The target was a TnsD family Tn7-like transposition protein from the Vibrio harveyi group.

Target sequence: PEMTDRNAPKYACKAESLRRRYRCQMIRFINLNPNVSRQEIKRAQEAAYYWLYNHDYTWFETVLPTASKTQHVDRVDWSQRDNELVDVIRDLLLSSSNNLSRTELDKSLGGHGWLTSKITKLPKTRELLRKKGLLPSDS

Starting minibinder sequence: SNKEIEEAYEILDEGLKMIENGEPKSEEDAKEKFEELMKSEGGISDPELAEIVLKTFLQMWQAYQQ

Predicted structure:
């Protein structure tokens, strides 16, 4: 028996169905994660993001955070990074000699400048380093 | 909390099924049906999150219609 569900209008119906579902999926994600950047949305909701970007961008633009908003907000969650670095640095100081310099610690962490040029973004880590004598206080 | 956020996603998934089935006939009907759904799913204990979830559902319904 021949199948009767191979009609040309199905492709148009599928695109409309995807639009409707992806719109709902995106609204749900953004509303439940109100501080996310466009890059975070793209990473977490890849299929919906690319489809809406390419096929439904006018609507998508109405719900996306602005591109300048993502540029104003650092892509790094510095509070989370700060918490993680405190733990890692404590482990490094316990497992190696206590003579590691701040620069040597930064190199051990990958040389990203977290403990040097970016230390102002990491208040808990900064306080730990000051307590350990690895960060000058007033000189 | 993470547990309440997971519950919010689950309830909104059920809301999406309701939308896709064409059950709500108007925004007012959508609100009534979703509020009943939230109660039947045990609800969300944080009233601020519950309001966000309801608002999110209604936005999803409106966007689905367009």
């Amino acid at each position: 028996p021949e199948m009767t569900d191979r009609n040309a209008p199905k492709y148009a119906c599928k695109a409309e169905s995807l639009r409707r579902r992806y719109r709902c999926q995106m609204i749900r994600f953004i509303n439940l994660n109100p501080n996310v950047s466009r890059q975070e949305i793209k990473r977490a909701q890849e299929a919906a993001y690319y489809w809406l970007y390419n096929h439904d961008y006018t609507w998508f633009e109405t719900v996306l955070p602005t591109a300048s908003k993502t540029q104003h907000v650092d892509r790094v969650d510095w509070s989370q990074r700060d918490n993680e670095l405190v733990d890692v640095i404590r482990d490094l100081l316990l497992s190696s000699s206590n003579n590691l310099s701040r620069t040597e610690l930064d190199k051990s962490l990958g040389g990203h400048g977290w403990l040097t040029s970016k230390i102002t973004k990491l208040p808990k880590t900064r306080e730990l380093l000051r307590k350990k004598g690895l960060l000058p206080s007033d000189s | 909390s993470n547990k309440e956020i997971e519950e919010a996603y689950e309830i909104l998934d059920e809301g999406l099924k309701m939308i896709e089935n064409g059950e709500p006939k108007s925004e007012e009907d959508a609100k009534e049906k979703f509020e009943e759904l939230m109660k039947s799913e045990g609800g969300i204990s944080d009233p601020e999150l519950a309001e966000i979830v309801l608002k999110t559902f209604l936005q999803m319904w409106q966007a689905y219609q367009q």

Every structure and binding outcome described here came from computational prediction, and none was measured.

In the presence of L12M+E20Q, predicted binding appeared diminished relative to the starting design, which served as the baseline. Binder Leu12, in helix 1, had rested against target Arg28 and Leu32, while binder Glu20 had formed a salt bridge with target Arg21. The mutant could not be placed reliably. A more flexible side chain at position 12, the loss of charge at position 20, or both may have been responsible.

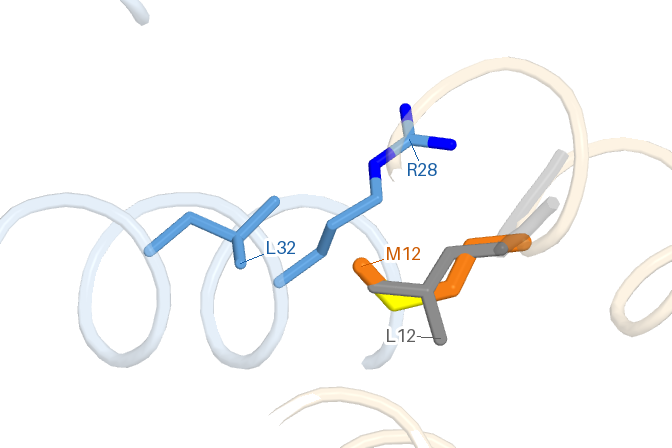
L12M is shown beside target Arg28 and Leu32, with the old side chain gray, the new one orange and target residues blue. These views use one predicted model apiece and draw its polar contacts as dashes; the discussion ignores those that don't recur across predictions.

Relative to the baseline, L12M+D13E seemed to disfavor complex formation in the model. Both mutations altered residues that had met target Arg28, Leu12 through packing and Asp13 through a salt bridge. Although hydrophobicity and charge were conserved, no dependable binding mode emerged, suggesting that side-chain shape or length mattered here.

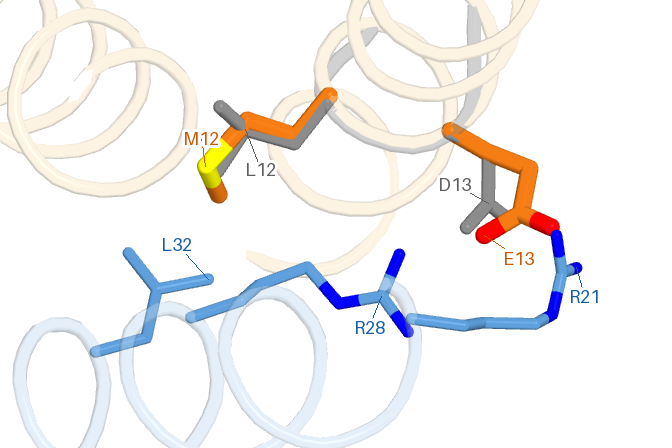
L12M+D13E is overlaid on the baseline pose near target Arg21, Arg28 and Leu32.

With L12D+Q66Y applied, binding was predicted to be greatly reduced. The binder's placement was uncertain, but aspartate would put a charge where leucine had covered the nonpolar side chain of target Leu32. Binder Gln66 had made a backbone hydrogen bond with target Arg19, and the effect of replacing it could not be separated.

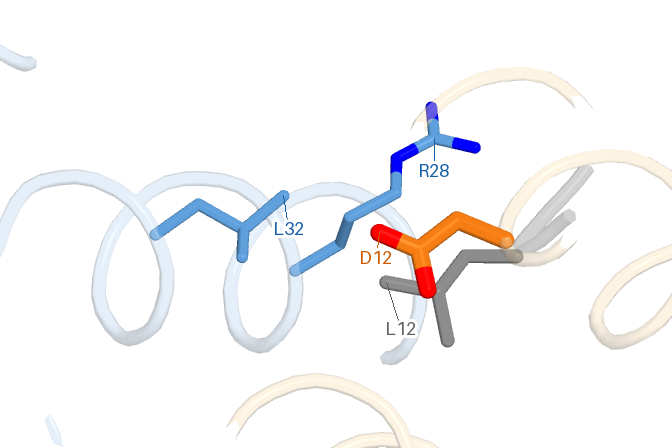
L12D is overlaid on the baseline pose near target Arg28 and Leu32.

In the presence of E20G+Q59N, modelled binding appeared weaker. Glycine removed the carboxylate that had paired with target Arg21. In helix 3, binder Gln59 had lain against target Ile27 and hydrogen-bonded to Asn31, partners that the shorter asparagine might struggle to reach. No reliable pose was available to confirm this.

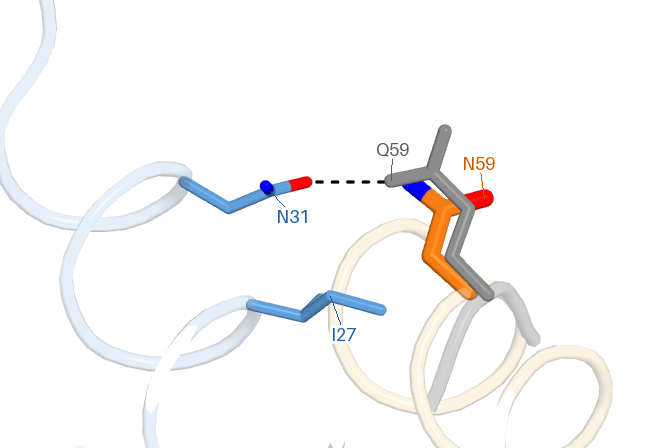
Q59N is shown with target Ile27 and Asn31.

Relative to the baseline, Y9K+I52L seemed to leave predicted complex formation about the same, and it was not retained. Binder Tyr9 had contacted target Arg28 and Leu32 and hydrogen-bonded to Asn33, whereas lysine only grazed Leu32. Binder Leu52 met target Asn31 more fully than isoleucine had, possibly offsetting that loss.

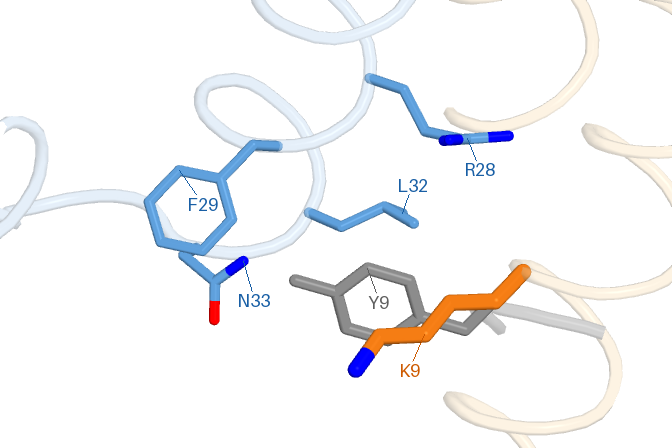
Y9K is shown with target Arg28, Phe29, Leu32 and Asn33.

With A8W+Y64E applied, computed binding fell sharply. Binder Ala8 had sat against target Leu32, perhaps leaving too little room for tryptophan. Binder Tyr64 had covered target Arg20 and Cys24 with an aromatic surface that glutamate lacks. Either mutation could explain why the mutant found no convincing pose.

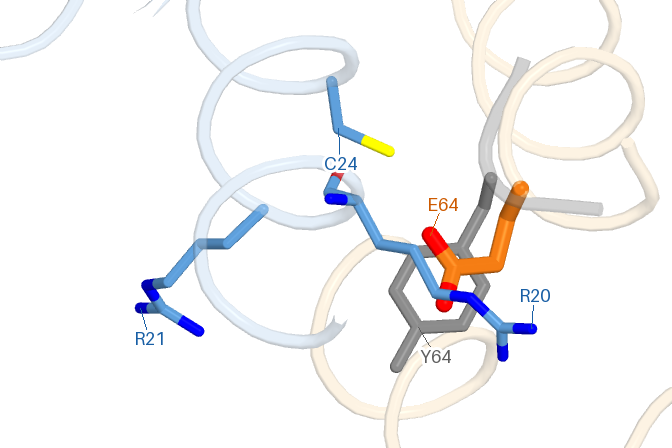
Y64E is overlaid on the baseline pose near target Arg20, Arg21 and Cys24.

In the presence of L16Y+E35I, predicted binding appeared greatly enhanced, and this mutant became the baseline. Binder Tyr16 lay against target Arg21 and Cys24, as leucine had, while position 35 in helix 2 made no consistent target contact before or after. The broader ring may have fitted the arginine and cysteine better, although an indirect contribution from Ile35 through the binder's fold could not be excluded.

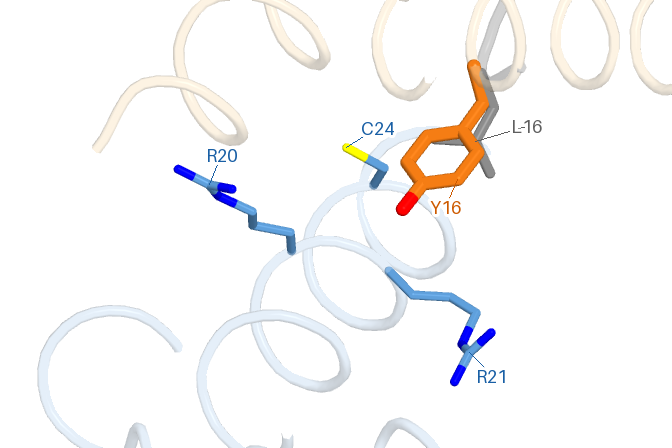
L16Y is shown with target Arg20, Arg21 and Cys24.

Relative to the new baseline, Y16K+L49D was predicted to strongly disfavor complex formation. Lysine replaced the ring with a positive charge near target Arg21, and aspartate replaced a leucine at the edge of target Leu32. Repulsion and lost nonpolar contact were plausible causes, but the mutant's position on the target was unresolved.

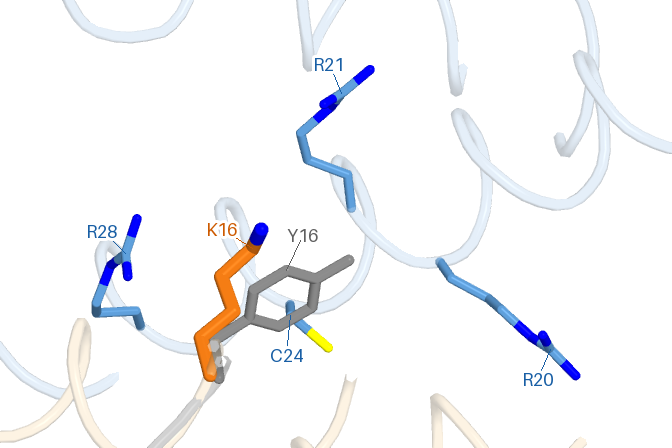
Y16K is overlaid on the baseline pose near target Arg20, Arg21, Cys24 and Arg28.

With A63L+Y64F applied, binding was expected to be roughly maintained, and the baseline stood. Binder Leu63 kept alanine's contacts with target Arg23 and Trp59. Binder Phe64 still covered target Arg20 and Cys24, although the backbone hydrogen bond to Arg20 disappeared and packing elsewhere was rearranged. This suggested that the ring at position 64 mattered more than its hydroxyl.

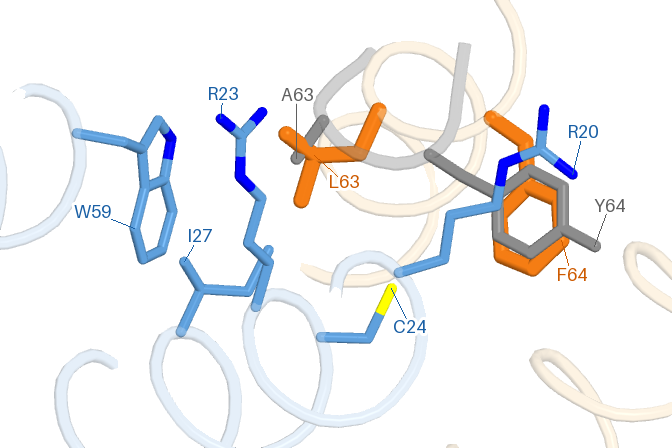
A63L+Y64F is shown with target Arg20, Arg23, Cys24, Ile27 and Trp59.

In the presence of K31R+Q62R, modelled binding appeared essentially unaffected, and neither mutation was kept. Neither binder position engaged the target consistently in either design. The salt bridge from binder Asp13 to target Arg28 was lost without evident cost, so it may not have been essential.

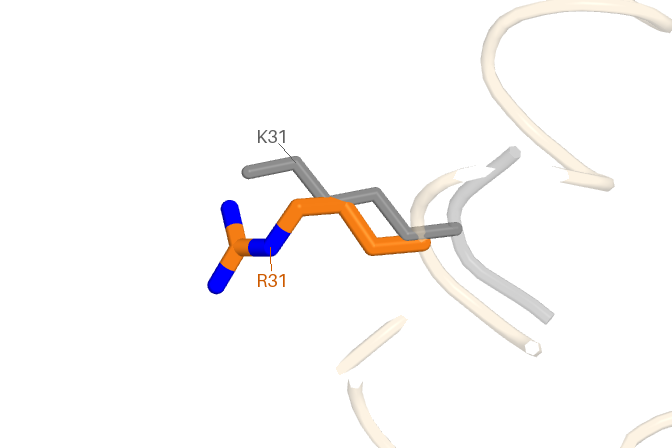
K31R is shown on the binder, with no target residue close enough to draw.

Relative to the baseline, D13E+T56V seemed to strongly disfavor the predicted complex. Binder Glu13 preserved the salt bridge with target Arg28. Binder Val56, similar to threonine in size but lacking its hydroxyl, lost the hydrogen bond to target Asn31, and both it and binder Gln59 lost their packing against target Ile27. These changes pointed to position 56, although its mutation was not tested alone.

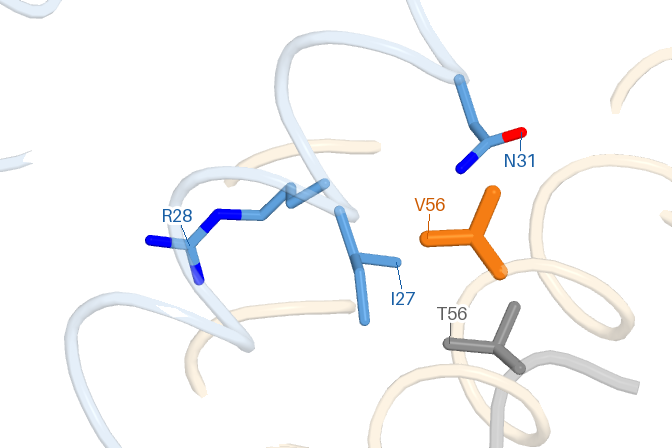
T56V is shown with target Ile27, Arg28 and Asn31.

With L49F+Q59I applied, computed binding was much reduced. Binder Phe49 made fuller contact with target Leu32, and binder Ile59 still touched target Ile27 but could not hydrogen-bond to Asn31. The binder also shifted, with its Thr56 no longer resting on target Ile27 and Arg28. The added hydrophobic contact apparently did not compensate for these losses.

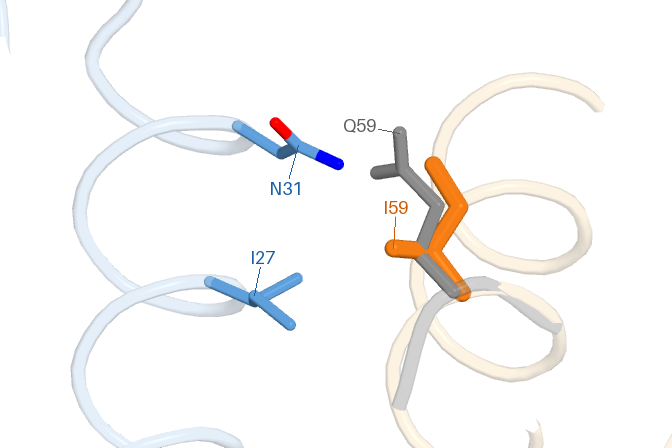
Q59I is shown with target Ile27 and Asn31.

In the presence of L12F+K55L, predicted binding appeared greatly diminished. No trustworthy pose was obtained. Because binder Lys55 had made no lasting target contact, the likelier cause was a poor fit of the bulky phenylalanine against target Arg28 and Leu32, consistent with the earlier losses when Leu12 was replaced.

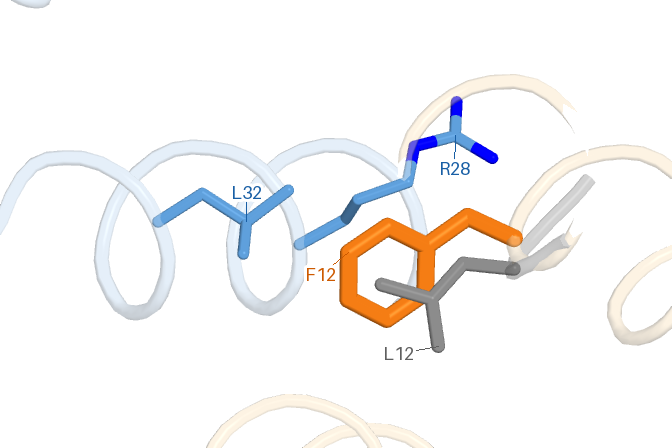
L12F is overlaid on the baseline pose near target Arg28 and Leu32.

Relative to the baseline, Q59E+Y64D was computed to strongly disfavor complex formation. The mutant, which could not be docked with confidence, carried acids in place of the amide facing target Ile27 and Asn31 and the ring facing target Arg20 and Cys24. Even on this arginine-rich surface, negative charge seemed a poor substitute for packing.

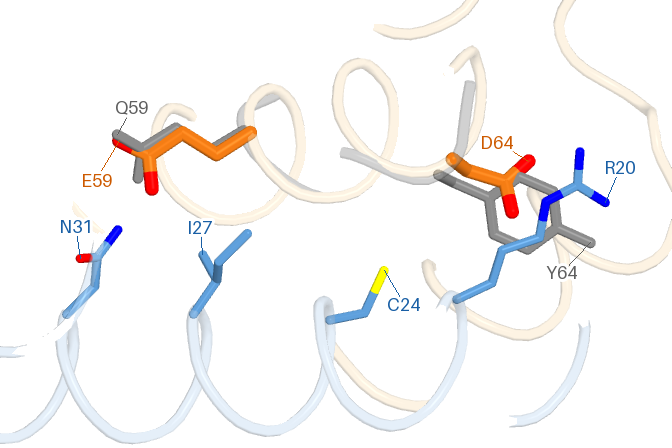
Q59E+Y64D is overlaid on the baseline pose near target Arg20, Cys24, Ile27 and Asn31.

With I5K+A63I applied, binding was predicted to be enhanced, and both mutations joined the baseline. Binder Ile5 had made no regular target contact, whereas lysine reached target Leu32 and hydrogen-bonded to Asn33. Binder Ile63 met target Arg20, Arg23 and Cys24, where alanine had met Arg23 and Trp59. Binder Tyr16 and Ile52 also gained contact with target Arg28 and Asn31, respectively. Together these gains presumably outweighed the loss of backbone hydrogen bonds from binder Tyr64 and Gln66 and of some Thr56 packing.

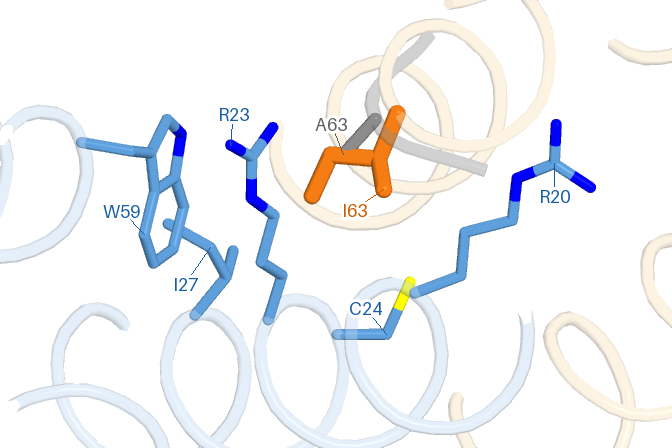
A63I is shown near target Arg20, Arg23, Cys24 and Trp59, with the earlier binder overlaid on the mutant's pose.

In the presence of Q59L+Y64K, modelled binding appeared far weaker than that of the updated baseline. Binder Leu59 retained contact with target Ile27 but gave up the hydrogen bond to Asn31. Binder Lys64 exchanged aromatic packing for a positive charge close to target Arg20, probably adding repulsion.

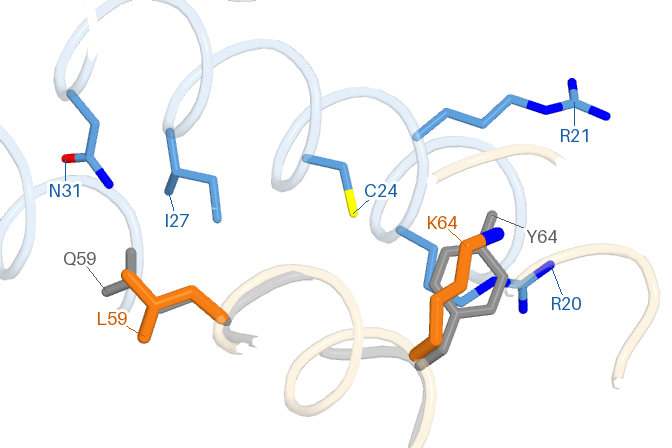
Q59L+Y64K is shown with target Arg20, Arg21, Cys24, Ile27 and Asn31.

Relative to the baseline, V53E+T56S seemed to disfavor complex formation in the prediction. Binder Val53 had only brushed target Leu32, whereas glutamate formed a salt bridge with target Arg28. Binder Ser56 kept the hydrogen bond to target Asn31 but lost threonine's packing against Ile27 and Arg28. The pose moved, separating binder Ala8 and Tyr9 from target Leu32, and the new contacts apparently did not repay the lost ones.

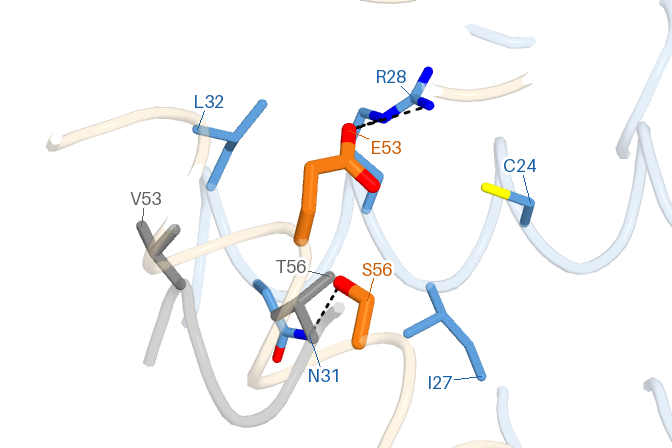
V53E+T56S is shown with target Cys24, Ile27, Arg28, Asn31 and Leu32.

With Q59N+Y64N applied, expected binding dropped steeply. The mutations shortened the side chain that had reached target Ile27 and Asn31 and removed the ring over target Arg20 and Cys24. No well-defined pose remained, suggesting that small neutral amides could not sustain this part of the interface.

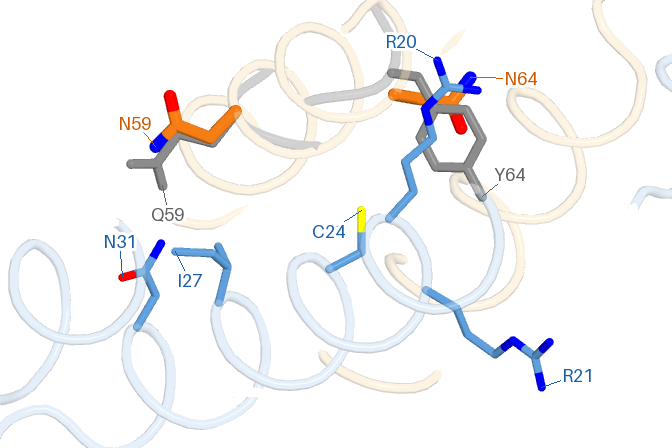
Q59N+Y64N is overlaid on the baseline pose near target Arg20, Cys24, Ile27 and Asn31.

In the presence of E41R+E51A, predicted binding appeared about unchanged, and the baseline was kept. Neither binder position, in helices 2 and 3 respectively, touched the target consistently before or after, which probably explained the tolerance of altered charge.

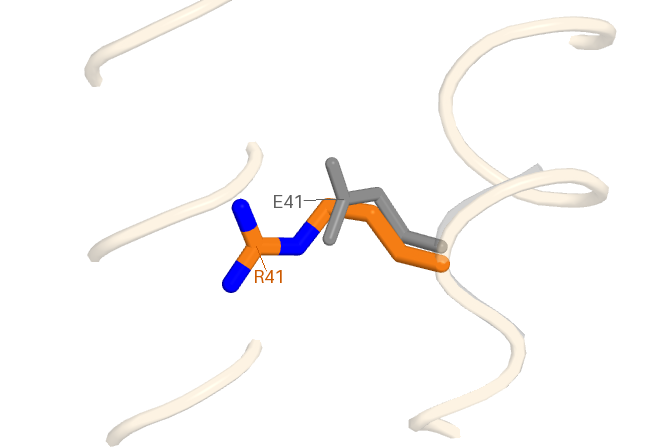
E41R is shown on the binder, with no target residue near enough to appear.

The best design overall carried I5K+L16Y+E35I+A63I. It had a confidently modelled interface and was predicted to bind far better than the starting design.

Final sequence: SNKEKEEAYEILDEGYKMIENGEPKSEEDAKEKFIELMKSEGGISDPELAEIVLKTFLQMWQIYQQ

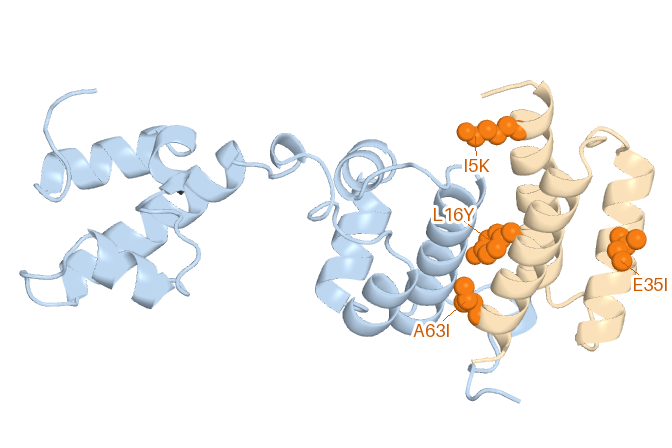
The final complex is shown with the target pale blue, the binder pale orange and side chains that differ from the start as orange spheres.

The predictions favored a binder whose helices 1 and 3 covered the target from Arg20 to Asn33, although paired mutations left each positional preference an inference. In helix 1, they favored leucine at position 12 against target Arg28 and Leu32, an aromatic residue at 16 over target Arg21 and Cys24, a small residue at 8, and a long hydrogen-bond donor at 5 reaching target Asn33. Binder Tyr9 and the Asp13 salt bridge seemed less critical.

In helix 3, the predictions favored Thr56 and Gln59, each combining packing on target Ile27 with a hydrogen bond to Asn31. Binder Met60, never varied, lay against target Cys24 and Arg28, while isoleucine at 63 and an aromatic ring at 64 suited the patch around target Arg20 and Cys24. The predictions argued against replacing binder Leu12, shortening positions 56 and 59 or making them purely hydrophobic, placing lysine at 16 or 64 beside the target's arginines, and trading close packing for acidic side chains.